# Reshaping a nanobody against a CheX-like domain

The nanobody covers a mostly helical surface of a bacterial chemotaxis phosphatase CheX-like domain-containing protein, along with a neighboring strand and loop. This surface mixes acidic, polar and hydrophobic side chains.

Target sequence: MDENLRLVILETFSEVFETMFFVFLEPLEEAPGKEEVIGGRFIEAKISYSGGFNGSFLFYFPWELGKNITINFLGVDEDTVVDRQIIDTAAETANMAIGSLLGKLDPGGTASLAIPQTRVLDDFSPEALMGAAGLCMFSTEFGIFWIVGTHA

Starting nanobody: QVQLVESVGGLVQPGDSLRLSCAASGPNVNNKPMAWFRQVPGKEREFVSHILSLGYAKYADSVEGRFTISRDSAKRTVYLQMNTLAPEDTAAYYCAANRYGNPRPADEGAYDSWGQGTLVTVSS

Predicted structure:
Amino acid sequence: MDENLRLVILETFSEVFETMFFVFLEPLEEAPGKEEVIGGRFIEAKISYSGGFNGSFLFYFPWELGKNITINFLGVDEDTVVDRQIIDTAAETANMAIGSLLGKLDPGGTASLAIPQTRVLDDFSPEALMGAAGLCMFSTEFGIFWIVGTHA
Amino acid sequence: QVQLVESVGGLVQPGDSLRLSCAASGPNVNNKPMAWFRQVPGKEREFVSHILSLGYAKYADSVEGRFTISRDSAKRTVYLQMNTLAPEDTAAYYCAANRYGNPRPADEGAYDSWGQGTLVTVSS
Repeated sequence: MDENLRLVILETFSEVFETMFFVFLEPLEEAPGKEEVIGGRFIEAKISYSGGFNGSFLFYFPWELGKNITINFLGVDEDTVVDRQIIDTAAETANMAIGSLLGKLDPGGTASLAIPQTRVLDDFSPEALMGAAGLCMFSTEFGIFWIVGTHA
Repeated sequence: QVQLVESVGGLVQPGDSLRLSCAASGPNVNNKPMAWFRQVPGKEREFVSHILSLGYAKYADSVEGRFTISRDSAKRTVYLQMNTLAPEDTAAYYCAANRYGNPRPADEGAYDSWGQGTLVTVSS
């Protein structure tokens, strides 16, 4: 991944999470240790765009991260949040993150952005993402947020 | 270039309902947060409601429980259903589209495309 593009992604996604959810994202520059890579329940959000620019992003939210951004976004208690809300918040996050990214990379609006698609991964090992081209990782207090993306 | 056209507003009595619509055209309109703002003459434009692309909505405290924002992606249209209208709701209502998925969709500065505005008058 181009270093300038990586920096824009890190800045943009940090801004989205801090502003929308009051969650701090700390970029991980180096591979986490194996004991820090915790598998389990994740939400995968996929979003792509085509036209003047082409790209595809996969966002992997640990369930706990998805839950906590949802609590903050909706202003609800942990005891009242339901799974559908968490899944939908992940989709909106992907849409806002990529929309904000394209605002910086495609100010002319030449790319067409698809609607995000989500699925729940009940037993996912993010170790499978290690070494992927275009991998970006963020440490959060709710687990590591994993992103695999391309932009051309 | 996103273009926005609001429906005709109206003159109504206190307690009445009115529905505004905003037809949108241009690139990526279905992926953009959309909003309604309003302005009383001589005052600053104020936030009324916004809706994100998948239907998540938020409201100003002054209208929550009375107003409902919705969107129809197939028609590229955003609606504002205004119930239990009071004289304080008299204003020009503006539809707005967020340019870049800006993460502050309640802020007026997050919007770069605006309708011409439509007047809603609630008699006193």

Numbering runs sequentially along each chain rather than following an antibody scheme. All structures and binding effects here are computed, not measured. Each design changes the baseline, the best binder so far, and is compared with it.

## 1. Binder positions 58 and 105

Predicted binding with p.Lys58Arg/p.Pro105Leu improves greatly. In CDR2, Lys58 rests against the target's Phe73; arginine keeps that contact and adds a hydrogen bond to the Phe73 backbone. In CDR3, Pro105 has no lasting contact, while leucine grazes the target's Met96. The binder's Tyr56 also shifts, gaining a hydrogen bond to the target's Asp88. Neither change can be credited alone, and both enter the baseline.

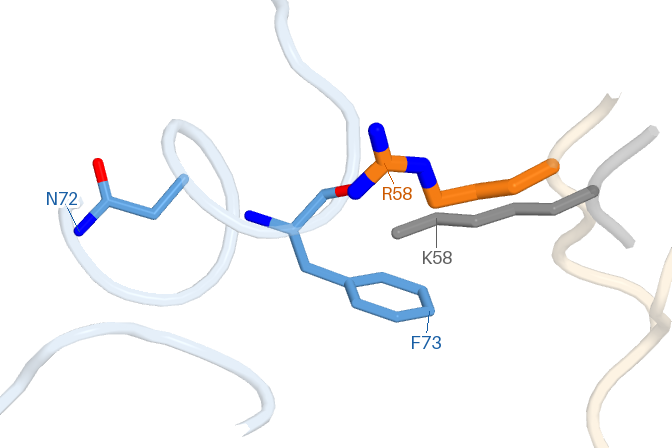
The p.Lys58Arg change beside target Asn72 and Phe73, with the old side chain gray, the new one orange and target residues blue. Dashes in these pictures mark polar contacts in a single prediction; the description keeps to bonds found in a majority of the models.

## 2. Binder position 53

For p.Ser53Phe, the computed effect is favorable for binding. This CDR2 serine hydrogen-bonds to the target's Glu92 through both side chain and backbone. Phenylalanine keeps the backbone bond and lies against the target's Ala91, Glu92, Asn95, Ile115 and Pro116. Covering this partly hydrophobic patch probably outweighs the lost hydroxyl bond. Phe53 joins the baseline.

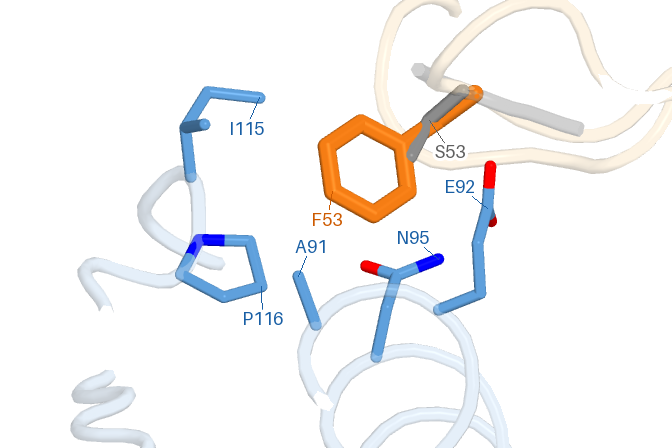
The p.Ser53Phe change with target Ala91, Glu92, Asn95, Ile115 and Pro116.

## 3. Binder position 33

After p.Pro33Glu, the binder is predicted to show about the same affinity as the baseline. Like the CDR1 proline, glutamate contacts the target's Met96. It adds a hydrogen bond to target Asn95 but brings negative charge near target Glu92, and these effects may cancel. Pro33 stays.

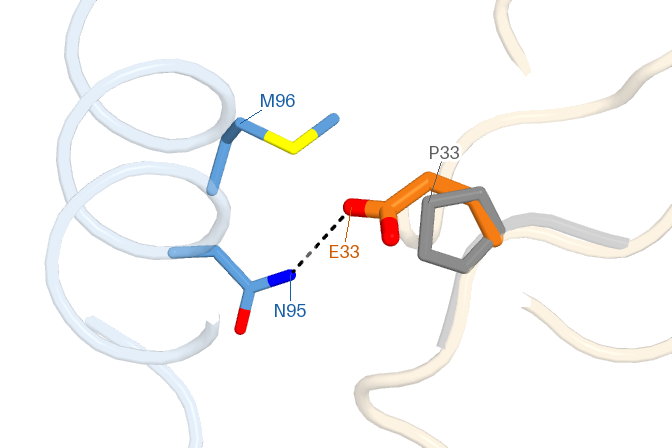
The p.Pro33Glu change with target Asn95 and Met96.

## 4. Binder position 53

Modelled binding with p.Phe53Leu holds. Leucine retains the backbone bond to the target's Glu92 and packing with Asn95 and Pro116, but gives up packing with Ala91, Glu92 and Ile115. A smaller hydrophobic group apparently suffices. Without a gain, the baseline keeps Phe53.

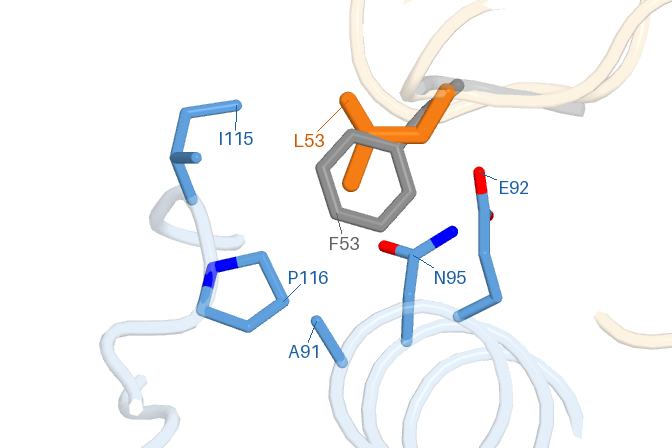
The p.Phe53Leu change with target Ala91, Glu92, Asn95, Ile115 and Pro116.

## 5. Binder positions 31 and 54

The predicted effect of p.Asn31Thr/p.Leu54Phe is strongly unfavorable. In CDR1, Asn31 hydrogen-bonds to the target's Asn95 and Ala114 backbone and leans on Leu113. Threonine keeps only the bond from its own backbone to Asn95. In CDR2, Phe54 adds contact with target Ala91, while the binder's Phe53 loses packing and Tyr56 loses its bond to target Asp88. Either change could be responsible, and both are dropped.

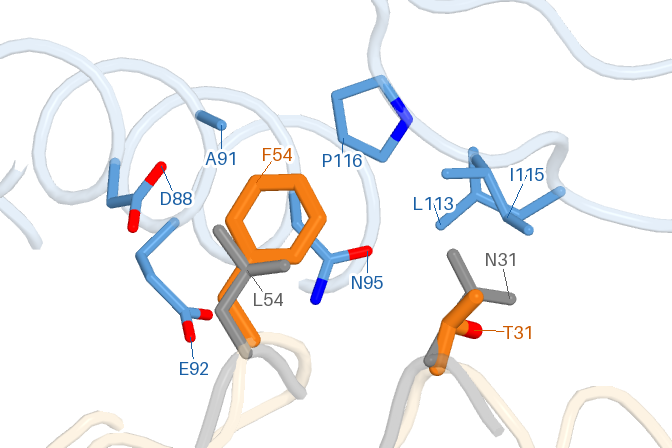
The p.Asn31Thr/p.Leu54Phe changes with target residues including Asp88, Ala91, Glu92, Asn95 and Leu113.

## 6. Binder position 98

After p.Asn98Asp, the binder is expected to lose affinity relative to the baseline. This CDR3 asparagine only brushes the target's Met96, and aspartate makes no stable contact. Elsewhere, binder Pro33 leaves Met96, binder Pro103 leaves target Met20, and binder Tyr56 loses its bond to target Asp88. The new charge may unsettle the loops indirectly. Asn98 remains.

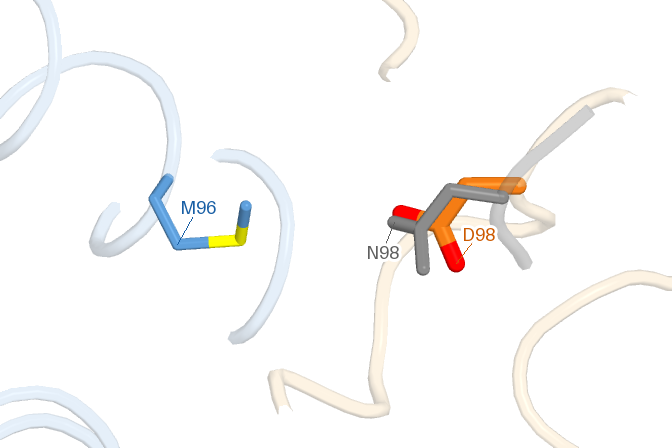
The p.Asn98Asp change with target Met96.

## 7. Binder position 100

Computed binding with p.Tyr100Phe is essentially unchanged. The CDR3 tyrosine lies against the target's Gly99, Leu102 and Gly103, whereas phenylalanine contacts Gly99 and Leu113. The hydroxyl seems dispensable on this nonpolar patch. The baseline keeps Tyr100.

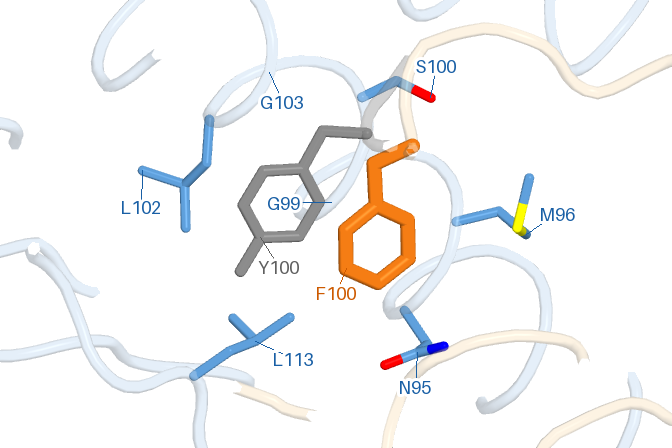
The p.Tyr100Phe change with target residues including Gly99, Leu102, Gly103 and Leu113.

## 8. Binder position 100

For p.Tyr100Leu, the modelled effect is favorable. Leucine also trades the target's Leu102 and Gly103 for Leu113 while keeping Gly99. Phenylalanine has the same partners, so contacts alone do not explain the gain; a smaller, branched side chain may simply fit better. Leu100 is carried forward.

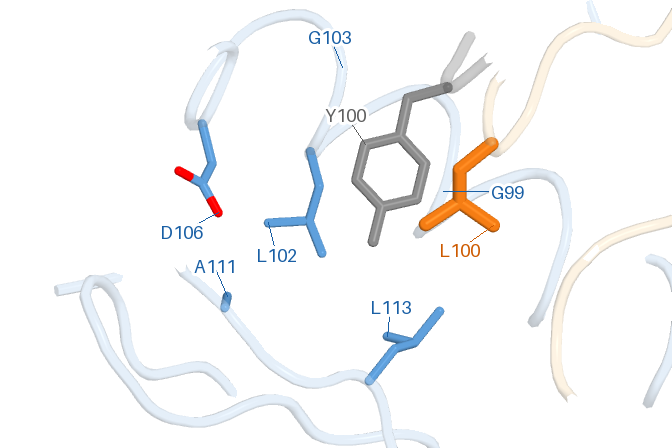
The p.Tyr100Leu change with target residues including Gly99, Leu102, Gly103 and Leu113.

## 9. Binder positions 101 and 104

After p.Gly101Ser/p.Arg104Asn, the binder shows a large predicted loss in affinity. In CDR3, Gly101 lightly touches the target's Val16, Met96, Gly99 and Ser100, while serine skims Ser100 and Gly103. Asn104 settles against target Thr19, which arginine only grazes, and binder Leu100 gains hydrogen bonds to target Ser100. These contacts do not explain the loss. The loop may need glycine's flexibility, but the changes are not separated, and neither is kept.

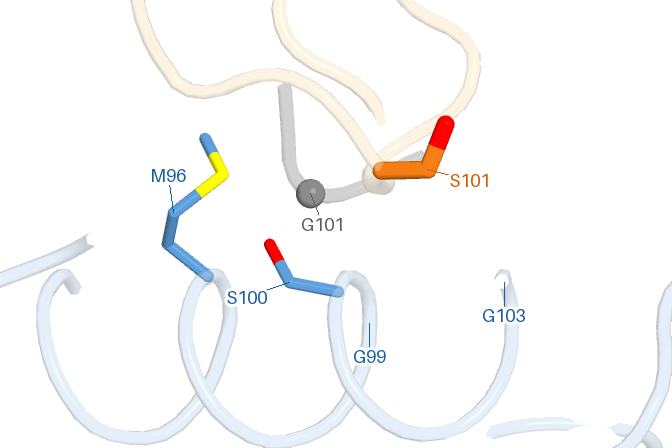
The p.Gly101Ser change with target Met96, Gly99, Ser100 and Gly103.

## 10. Binder position 31

Predicted binding with p.Asn31Asp worsens sharply. Like threonine, aspartate keeps only its backbone bond to the target's Asn95, losing the other links to Asn95, Leu113 and Ala114. The binder's Asn28 also loses its bond to the target's Ala111 backbone. Aspartate has asparagine's shape but is charged and cannot donate a side-chain hydrogen bond, which suggests that the amide matters. Asn31 stays.

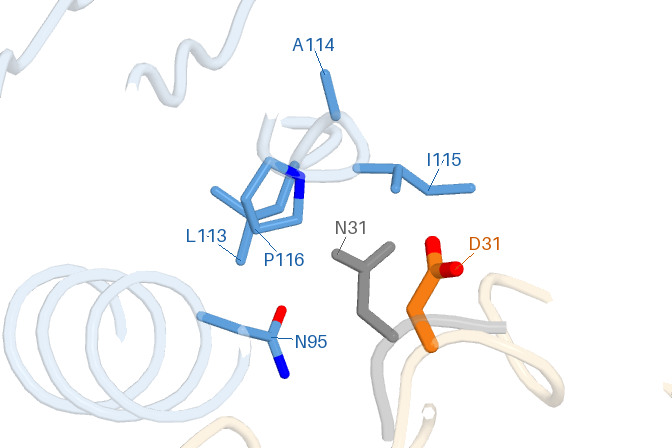
The p.Asn31Asp change with target Asn95, Leu113, Ala114, Ile115 and Pro116.

## 11. Binder position 99

The computed effect of p.Arg99Glu is strongly unfavorable. This CDR3 arginine makes only glancing contact with the target's Gly103, yet the variant cannot be placed reliably on the target. Charge reversal might disturb the loop or be repelled by the acidic target, but there are no dependable contacts to show this. Arg99 is retained.

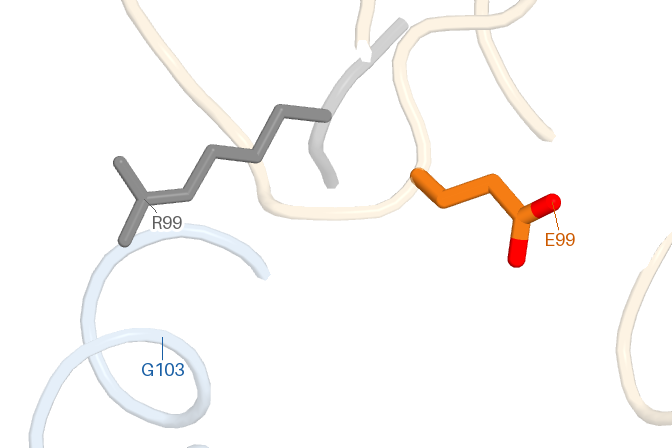
The p.Arg99Glu variant laid onto the baseline's pose, with target Gly103.

## 12. Binder positions 54 and 101

After p.Leu54Tyr/p.Gly101Arg, the binder is expected to show far less affinity than the baseline. Leu54 sits against the target's Asp88 and Glu92, and Gly101 lies close to the helix bearing target Met96. Both replacements add bulk and might crowd the interface, but no trustworthy binding arrangement emerges, so the cause remains open. Both are discarded.

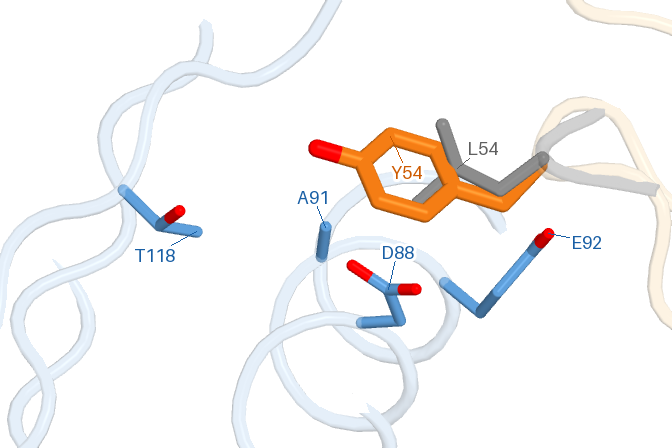
The p.Leu54Tyr change with target Asp88, Ala91, Glu92 and Thr118.

## 13. Binder position 104

Modelled binding with p.Arg104Tyr stays level. Arginine skims the target's Glu15 and Thr19; tyrosine rests on both and hydrogen-bonds to Glu15. The added contacts bring no clear benefit, perhaps because they replace a positive charge near that glutamate. Arg104 stays.

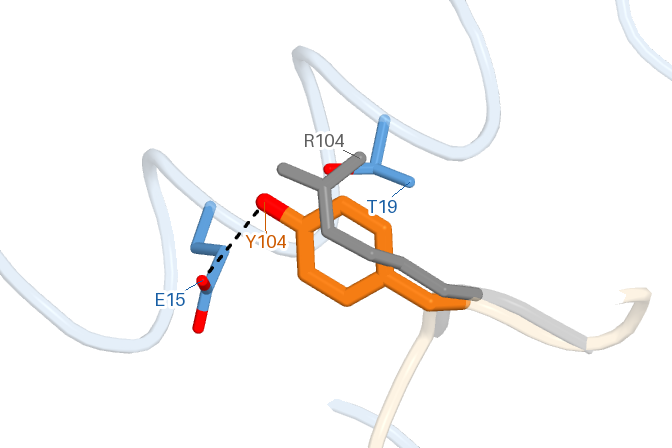
The p.Arg104Tyr change with target Glu15 and Thr19.

## 14. Binder positions 52 and 56

For p.Leu52Arg/p.Tyr56Phe, the predicted effect is strongly unfavorable. In CDR2, Arg52 contacts the target's Phe73 and Glu92 as leucine does, but brings charge beside an aromatic ring. Phe56 keeps contact with target Leu74 and Asp88 and adds Phe73 and Glu92, yet lacks the hydroxyl that bonds to Asp88. Binder Pro103 also loses contact with target Glu15 and Val16. Either change could cause the loss, and neither is adopted.

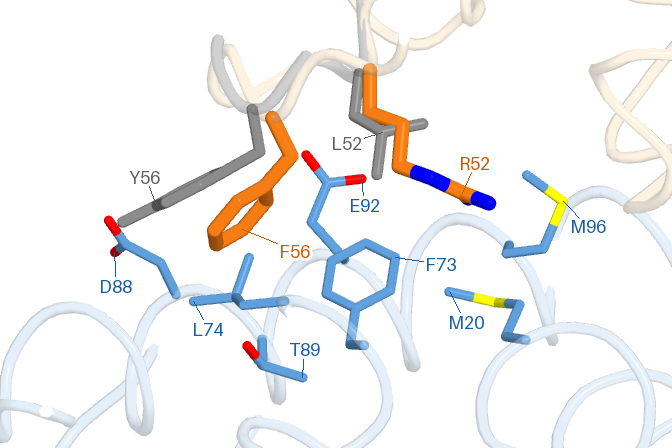
The p.Leu52Arg/p.Tyr56Phe changes with target residues including Phe73, Leu74, Asp88 and Glu92.

## 15. Binder position 102

After p.Asn102Arg, the binder shows much lower computed affinity than the baseline. The CDR3 asparagine just reaches the target's Met96, and arginine finds no consistent partner. So small a contact hardly explains the loss; asparagine may help shape the loop. Asn102 is kept.

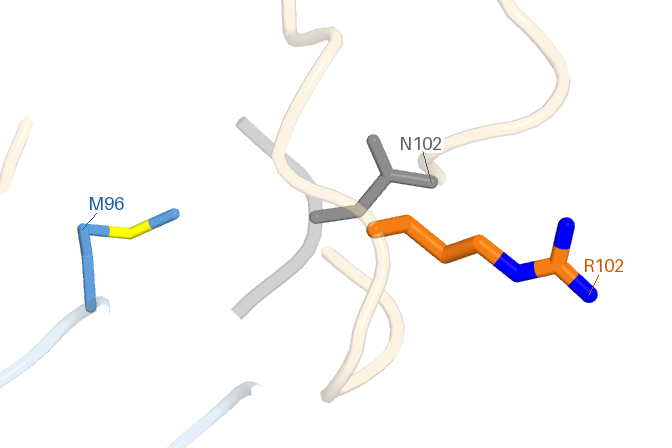
The p.Asn102Arg change with target Met96.

## 16. Binder position 101

Predicted binding with p.Gly101Pro falls steeply. Where glycine touches lightly, proline presses against the target's Asn95, Met96, Gly99 and Leu113 and hydrogen-bonds through its backbone to Ser100. However, binder Asn28 loses its bonds to the target's Ala111 and Leu113 backbone, and binder Asn31 loses a bond to Asn95. The rigid ring probably displaces CDR1 as it makes room for itself. Gly101 remains.

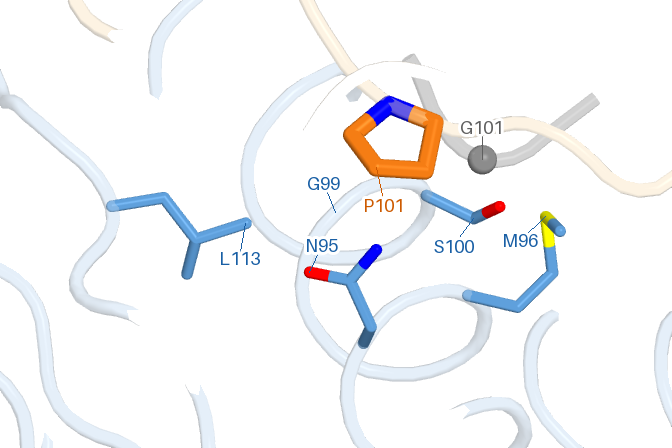
The p.Gly101Pro change with target Asn95, Met96, Gly99, Ser100 and Leu113.

## The resulting binder

Design 8 is the best overall, carrying p.Ser53Phe/p.Lys58Arg/p.Tyr100Leu/p.Pro105Leu. It is predicted to bind far better than the starting nanobody, with a confidently modelled interface.

Final nanobody: QVQLVESVGGLVQPGDSLRLSCAASGPNVNNKPMAWFRQVPGKEREFVSHILFLGYARYADSVEGRFTISRDSAKRTVYLQMNTLAPEDTAAYYCAANRLGNPRLADEGAYDSWGQGTLVTVSS

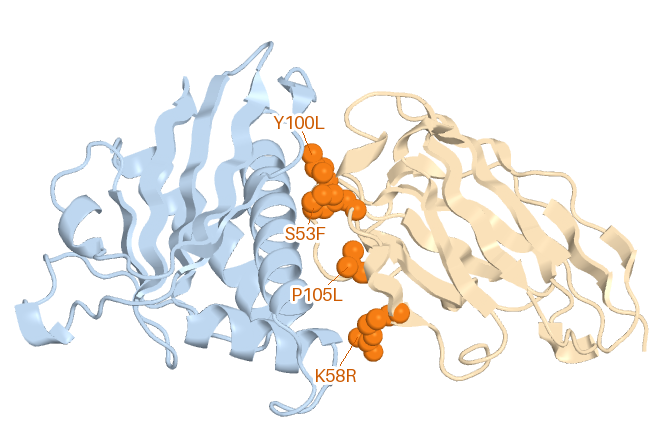
The whole final complex, with the target pale blue, the binder pale orange and side chains that differ from the start as orange spheres.

## What this target wants

The predictions favor a polar CDR1 anchor. Binder Asn28 bonds to the target backbone at Ala111 and Leu113, and the neutral amide of Asn31 links target Asn95 and Ala114. Beside them, binder Pro33 covers target Met96.

In CDR2, they favor a hydrophobic residue at 53, phenylalanine or leucine, against the target's Asn95 and Pro116. Binder Leu52, Leu54 and Tyr56 cover target Phe73, Leu74, Asp88 and Glu92, although their replacements appear only in pairs. Binder Arg58 and Leu105 are favored together, though neither is among the final model's main contacts.

In CDR3, the predictions favor leucine over an aromatic ring at 100, facing target Gly99 and Leu113, and glycine at 101. Binder Pro103 rests on target Glu15, Val16, Thr19 and Met20, while position 104 accepts arginine or tyrosine.

They disfavor acidic residues at binder positions 31, 98 and 99, proline at 101 and arginine at 102. In these models, extra contacts do not guarantee a gain, and residues that scarcely touch the target can still be costly to replace.